Researcher: What is the target?

Modeller: It is Pleckstrin homology-like domain family A member 2, and the binder is a helical minibinder of 91 residues.

Researcher: The target sequence is: MKSPDEVLREGELEKRSDSLFQLWKKKRGVLTSDRLSLFPASPRARPKELRFHSILKVDCVERTGKYVYFTIVTTDHKEIDFRCAGESCWNAAIALALIDFQNRRALQDFRSRQERTAPAAPAEDAVAAAAAAPSEPSEPSRPSPQPKPRTP

The starting binder is: MSLRQFIRRLMIKYDESEEGDRESVLYEIFDHLVEMASSSDPDEVRYAFRMLLELRKFVASSPNRNDALLSRTESAIESIAERYGLSPSSQ

The two are predicted to dock like this:
């Protein structure tokens, strides 16, 4: 089991600022199993965290003689541009860690759905509750089609 | 490749270009942003509009200001804002 505090990679990369045509800012990156932390050069500035829960993908955009340019796309469709020395392999390291995180989360979600479809624990039937108070339908209380059926 | 990713490649081209080549790259960026603003996807239109506002700001503040590109950029912003009901404010 990987500890969320275990450092998978640490080193330098650059992040583009939010303004178009702005300078690239050097950051010290610290990669763990569930996030990328970015420490600015100034010790007074706060580090920023890019949690894998909020990351959709890592796109390799371009490789030049000096840099690999890549973009992290968030689940809310923000795009954060990076570049690194090609030998540092930051783009590959982040992408692999993200895939591993996504696989672990998908397995956890699958197990949670199995537990919800196993023999009922607290509530036998919503029929008695529906007879007493027909409330607005709640998606957790509705039998809804599962996105992944439990078929062998 | 997405239109956003193509714009990013052009911005990288700008970063990697020598000063004498950069103006041509700015015209390429402008042209592709205008094309993107004709997309049927409203998120792409909004992205292109915001990037055109940033391009206007950048061109307007440049020491060797390209007045022709600035005028084209301002005209595109105004046309897109009218067509899609967007605000051209970028203060």
């Amino acid at each position: 089991m990987k500890s969320p505090d275990e450092v998978l990679r640490e080193g330098e990369l650059e992040k583009r600022s939010d303004s178009l045509f702005q300078l690239w800012k050097k950051k010290r990156g610290v990669l763990t199993s569930d996030r990328l932390s970015l420490f600015p050069a100034s010790p007074r500035a706060r580090p920023k965290e890019l949690r894998f829960h909020s990351i959709l993908k890592v796109d390799c955009v371009e490789r030049t003689g000096k840099y690999v340019y890549f973009t992290i796309v968030t689940t809310d469709h923000k795009e954060i541009d990076f570049r690194c020395a090609g030998e540092s392999c930051w783009n590959a390291a982040i992408a692999l860690a993200l895939i591993d995180f996504q696989n672990r989360r998908a397995l956890q979600d699958f197990r949670s759905r199995q537990e919800r479809t196993a023999p009922a624990a607290p509530a036998e039937d919503a029929v008695a509750a529906a007879a007493a108070a027909p409330s607005e339908p709640s998606e957790p209380s509705r039998p809804s089609p599962q996105p992944k059926p439990r078929t062998p | 490749m997405s239109l956003r990713q193509f714009i990013r490649r052009l911005m990288i081209k700008y970063d990697e270009s020598e000063e004498g080549d950069r103006e041509s790259v700015l015209y390429e960026i402008f042209d592709h942003l205008v094309e993107m603003a004709s997309s049927s996807d409203p998120d792409e239109v909004r992205y292109a509009f915001r990037m055109l506002l940033e391009l206007r700001k950048f061109v307007a503040s440049s020491p060797n200001r390209n007045d022709a590109l600035l005028s084209r950029t301002e005209s595109a912003i105004e046309s897109i804002a009218e067509r899609y009901g967007l605000s051209p404010s970028s203060q």

Where is the site?

Modeller: It spans target strand residues, including R16, V61, E62, Y69, E79 and D81, and loop residues, including D18, L20, F21 and T64. All structures and binding outcomes here are computed, and none comes from experiment.

Researcher: The first mutant is Q5D+F58Y. Binder Q5 in helix 1 grazes target V61, and F58 in helix 3 rests against target F21.

Modeller: It ranks about level, so the starting design stays. D5 makes no lasting contact, while Y58 still meets target F21, probably because it keeps an aromatic ring.

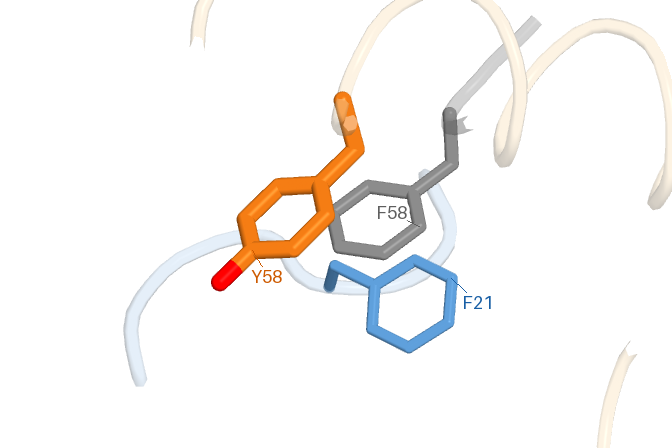
F58Y beside target F21, with the old side chain gray, the new one orange and target residues blue. Throughout, dashed lines are the polar contacts of just the one model drawn; a bond that most other predictions lack is treated as absent in the text.

Researcher: What about R4K? Binder R4, in helix 1, only brushes target E79.

Modeller: Predicted affinity is essentially unchanged, and the mutation is not kept. K4 offers the same positive charge and a similarly faint contact.

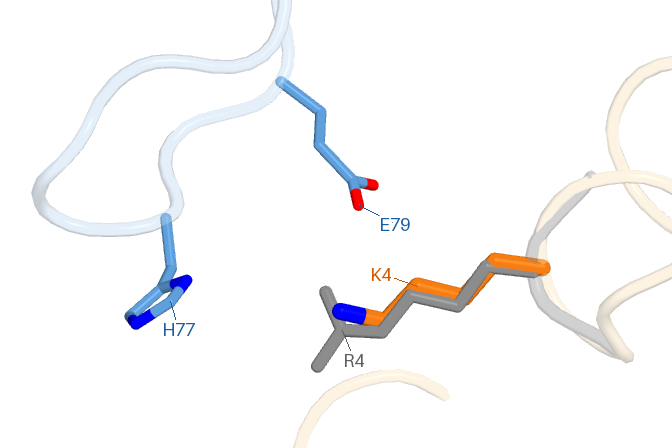
R4K with target H77 and E79.

Researcher: And I12M? Binder I12, in helix 1, nestles against target V61, E62 and Y69.

Modeller: It ranks far lower and is dropped. The prediction cannot place this binder reliably, so M12's contacts are unknown. A longer, flexible side chain may fit poorly where compact, branched isoleucine sits.

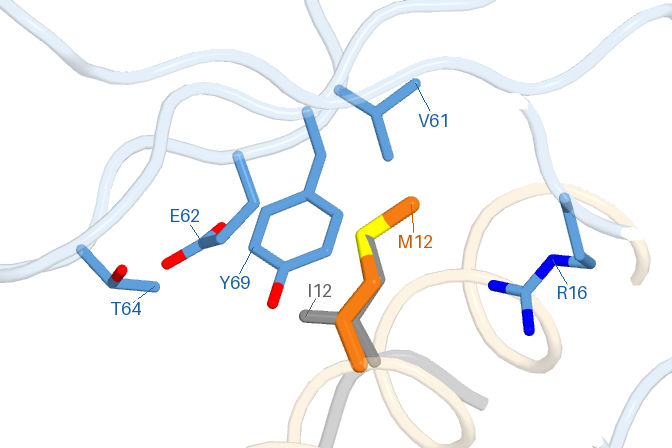
I12M with target R16, V61, E62, T64 and Y69.

Researcher: Take M11V+E16V, both in helix 1. Binder M11 touches target L20, while E16 lies against target T64 and Y69 and hydrogen-bonds to both.

Modeller: The pair is expected to hurt, and is discarded. Its position on the target is uncertain. Valine cannot hydrogen-bond to those hydroxyls and has less reach than methionine, so either mutation could be responsible.

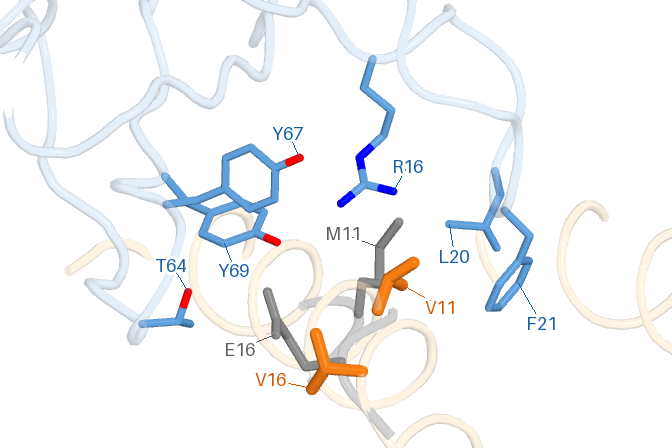
M11V+E16V overlaid on the earlier design's pose, with target L20, F21, T64 and Y69.

Researcher: What does R8Q do? Binder R8, in helix 1, contacts target V61 and D81 and forms salt bridges with E79 and D81.

Modeller: The ranking hardly moves, and arginine stays. Q8 only skims target V61, T71, E79 and D81. The contacts don't explain why losing both salt bridges costs so little.

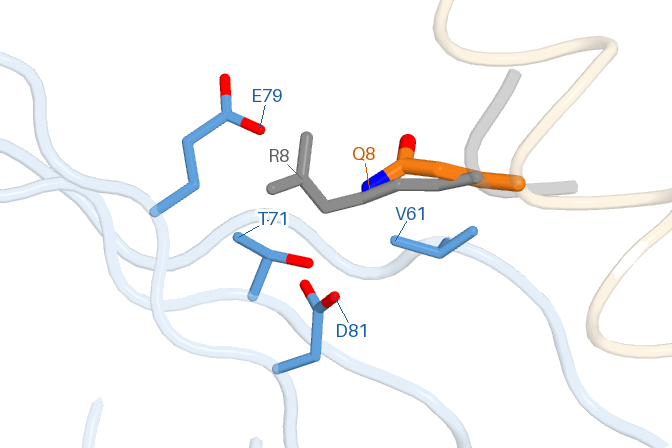
R8Q with target V61, T71, E79 and D81.

Researcher: Consider R8S+F58I, which replaces that same binder arginine and the ring beside target F21.

Modeller: Predicted affinity falls sharply, so the starting design remains the best design so far. No dependable binding arrangement emerges. Since glutamine is tolerated at 8, lost charge alone is an unlikely cause. Serine's shortness, the missing ring at 58, or both may matter.

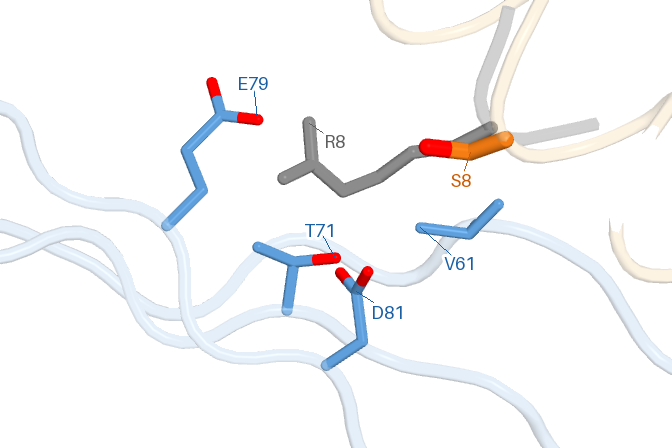
R8S with target V61, T71, E79 and D81.

Researcher: How about E16K+F58Q? The binder's E16 hydrogen-bonds to target T64 and Y69, and its F58 meets target F21.

Modeller: This mutant comes out behind in the prediction and is set aside. Its placement is too uncertain to assign contacts. Lysine's side chain cannot accept hydrogen bonds as glutamate's does, and glutamine removes an aromatic face, but the effects cannot be separated.

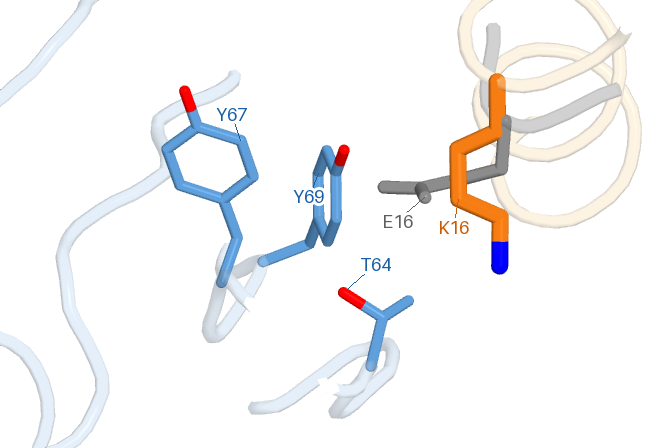
E16K overlaid on the earlier design's pose, with target T64, Y67 and Y69.

Researcher: What happens with E54H? Binder E54, in helix 3, leans on target L20.

Modeller: Predicted affinity rises, making this the best design so far. H54 has only glancing contacts with target D18 and F21, which hardly account for the gain. Removing a negative charge near D18 may relieve repulsion.

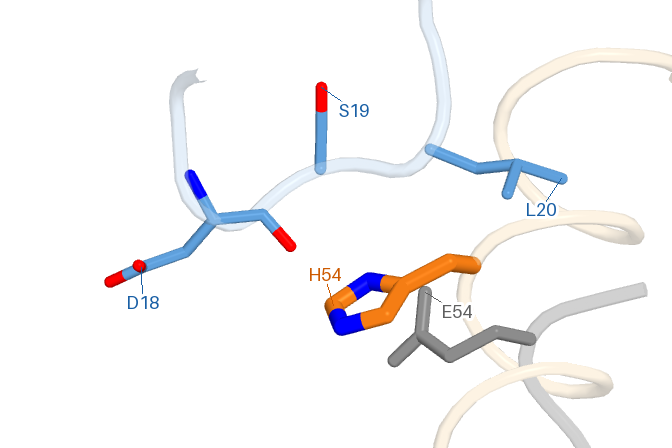
E54H with target D18, S19 and L20.

Researcher: On that background comes R9Y+K57N. Binder R9, in helix 1, hydrogen-bonds to the backbone of target V61 and forms a salt bridge with E62. K57, in helix 3, has no regular partner on the target.

Modeller: It ranks lower, so only E54H is carried on. Neither new residue holds a contact with the target. Losing the arginine's hold on the strand is the likelier cause, though K57N could contribute.

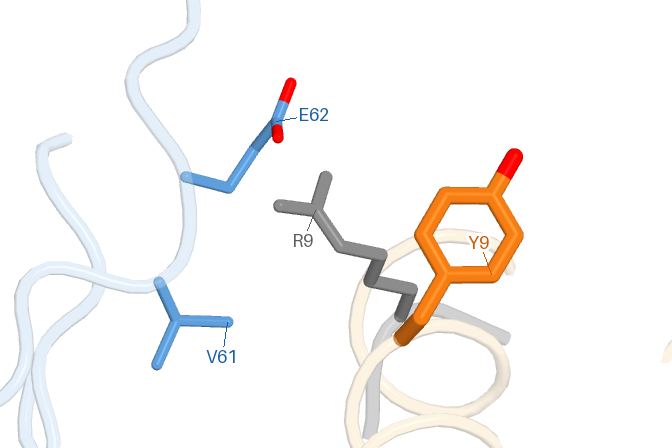
R9Y with target V61 and E62.

Researcher: And E16T+V59A? Binder E16 hydrogen-bonds to target T64 and Y69, while V59, in helix 3, makes no consistent target contact.

Modeller: This is expected to be a weaker binder and is not adopted. T16 still touches target T64, but both hydrogen bonds disappear, perhaps because threonine is too short. V59A might also loosen the binder's own packing.

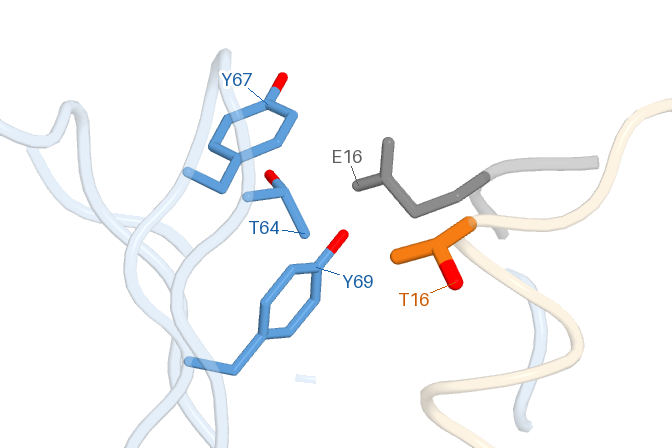
E16T with target T64, Y67 and Y69.

Researcher: What of Q5M+M51Q? Binder Q5 now just brushes target D59, and M51, in helix 3, sits against target L20.

Modeller: The pair comes out ahead in the prediction and joins E54H in the best design so far. M5 settles against target D59 and V61, Q51 keeps the L20 contact, and binder R50 gains a salt bridge with target D18. Better nonpolar coverage of the strand and a more polar neighbour for the loop could both help, but neither mutation is isolated.

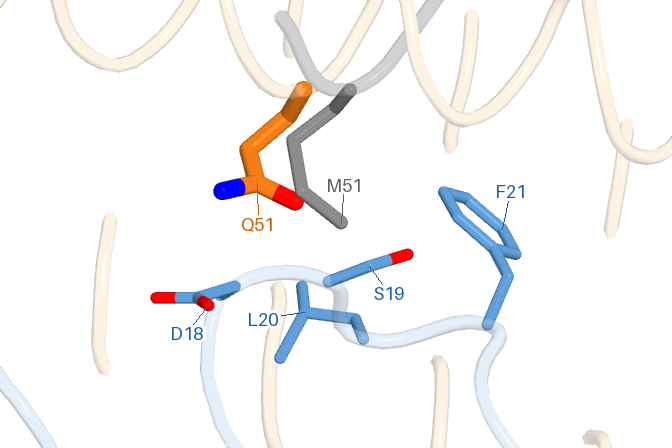
M51Q with target D18, S19, L20 and F21.

Researcher: Now I12V+L55T. Binder I12 contacts target V61, E62 and Y69, and L55, in helix 3, contacts target F21.

Modeller: It ranks higher, and both mutations are carried forward. V12 retains target E62 and Y69, and T55 retains F21. Binder I7, R8 and Y14 pick up contacts with target L20, T71 and F21 respectively, while binder H54 loses one with F21. Smaller side chains may let the helices seat more closely. That would fit the I12M result, though the credit here belongs to the pair.

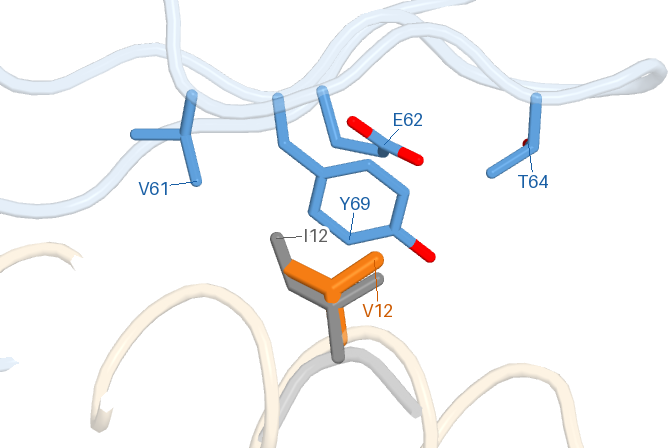
I12V with target V61, E62, T64 and Y69.

Researcher: How does R8K fare? Binder R8 now lies along target V61, T71 and E79, with a hydrogen bond to T71 and salt bridges to E79 and D81.

Modeller: It is expected to help, and becomes part of the best design so far. K8 keeps both salt bridges and touches target V61 and T71, but loses the hydrogen bond. No added contact explains the gain. The slimmer lysine may simply fit this space more easily.

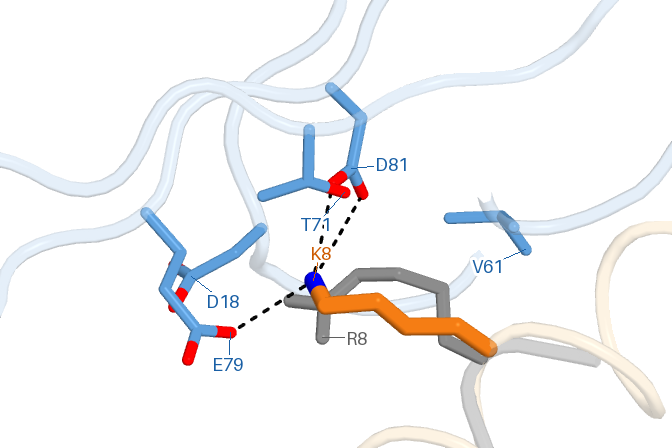
R8K with target D18, V61, T71, E79 and D81.

Researcher: What about R4L+M11L? Binder R4 now has a salt bridge with target E79, and M11 touches target L20 and F21.

Modeller: Predicted affinity falls, and neither mutation is kept. L4 touches target E79 without pairing charges, while L11 retains L20 and F21. Binder D15 trades its salt bridge with target R16 for one with R83, adding contact with W24 and a hydrogen bond to Y69. Binder I7 loses target L20, and K8 loses target T71. The missing charge or a shift of helix 1 could explain the decline.

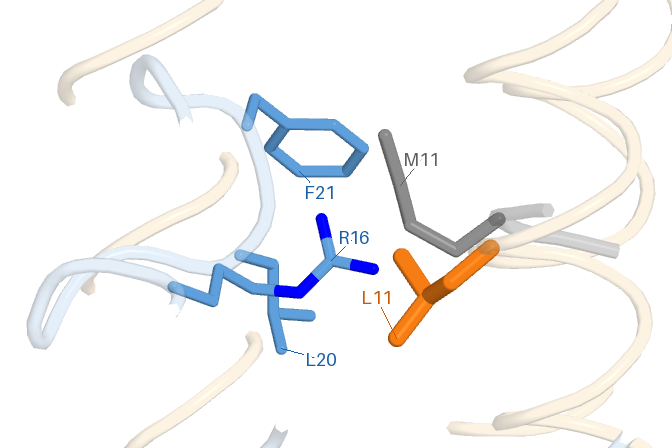
M11L with target R16, L20 and F21.

Researcher: And T73V? Binder T73, in helix 4, has no persistent contact with the target.

Modeller: The prediction puts it about even, so threonine stays. V73 doesn't engage the target either, which probably explains the indifference.

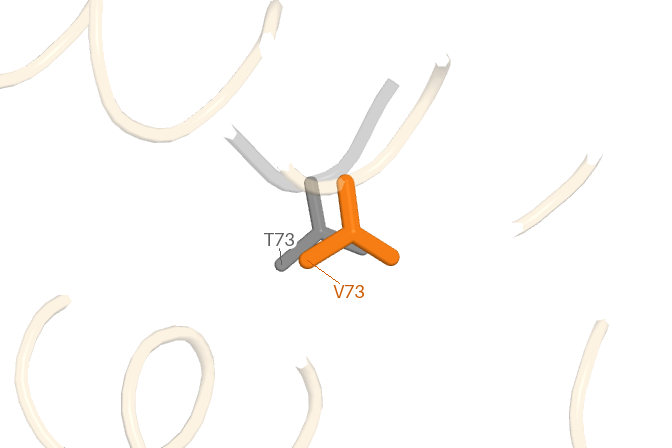
T73V, with no target residue near enough to draw.

Researcher: What does S38G do? Binder S38, in helix 2, also lacks a stable target contact.

Modeller: It ranks much the same and is left out. G38 is likewise off the interface, and glycine's extra flexibility seems to matter little here.

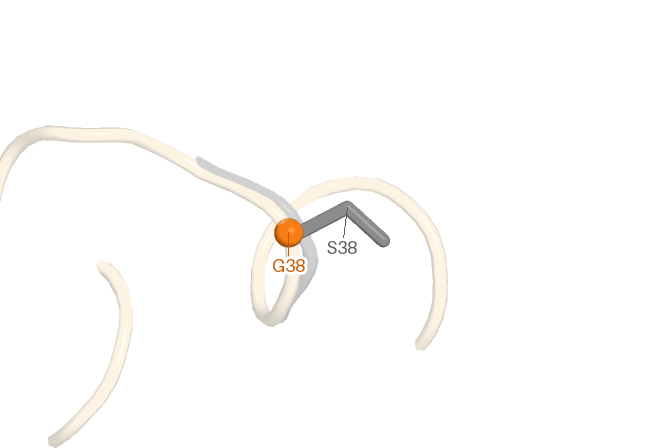
S38G, with no target residue within drawing range.

Researcher: Consider E16L+F58Y. Binder E16 still touches and hydrogen-bonds to target T64 and Y69, and F58 still meets target F21.

Modeller: This is expected to be a much weaker binder, with no trustworthy placement, and it is dropped. F58Y is tolerated alongside Q5D in the starting design, so suspicion falls on leucine, which cannot make the glutamate's hydrogen bonds. That remains an inference, since the backgrounds differ.

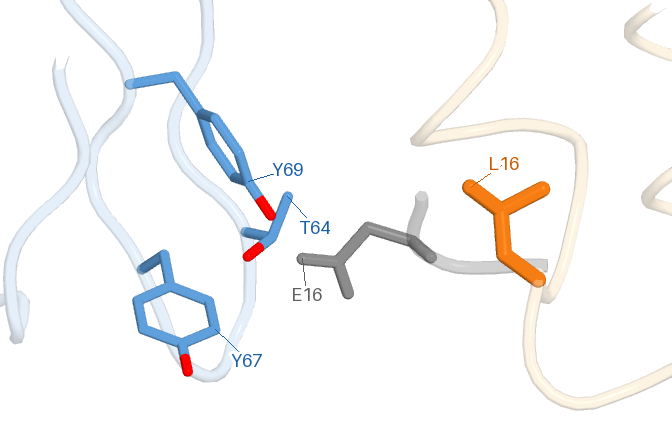
E16L overlaid on the earlier design's pose, with target T64, Y67 and Y69.

Researcher: Which design is best overall?

Modeller: The one carrying Q5M+R8K+I12V+M51Q+E54H+L55T. It ranks far higher than the start, and its interface is predicted with confidence. Its sequence is: MSLRMFIKRLMVKYDESEEGDRESVLYEIFDHLVEMASSSDPDEVRYAFRQLLHTRKFVASSPNRNDALLSRTESAIESIAERYGLSPSSQ

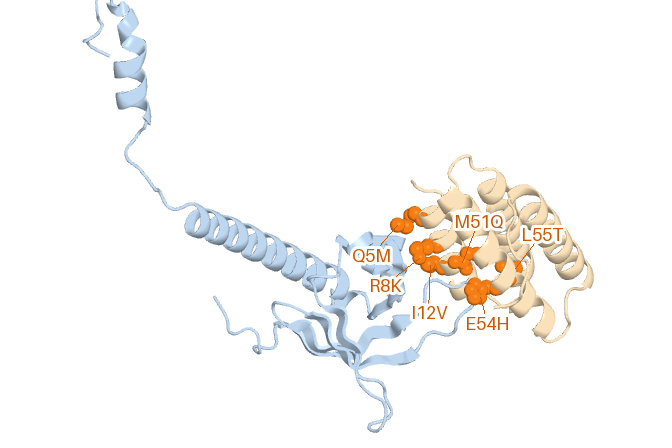
The final complex, with the target pale blue, the binder pale orange and side chains that differ from the start as orange spheres.

Researcher: So what does this target want from a binder?

Modeller: Along the strands, the predictions favor positive side chains on helix 1. Binder R4 pairs with target E79, and K8 with E79 and D81, lysine ranking above arginine at 8. Binder R9 hydrogen-bonds to the backbone of target V61, which M5 also covers. Position 12 appears to need a compact, branched side chain against target E62 and Y69. Two binder acids follow, D15 for target R16 and W24, and E16 for target T64 and Y69.

At the loop, the predictions favor a largely nonpolar pocket with a polar rim. Binder I7, M11 and L33 surround target L20, while binder M11, Y14, L26, I29, T55 and F58 enclose target F21. On the rim, binder R50 pairs with target D18, Q51 hydrogen-bonds to the backbone of target D18 and L20, and H54 hydrogen-bonds to target S19.

The predictions argue against methionine at binder position 12 and a return to glutamate at 54. They also discourage replacing binder E16, R9 or M11, or removing the ring at 58, though that evidence comes entirely from double mutants.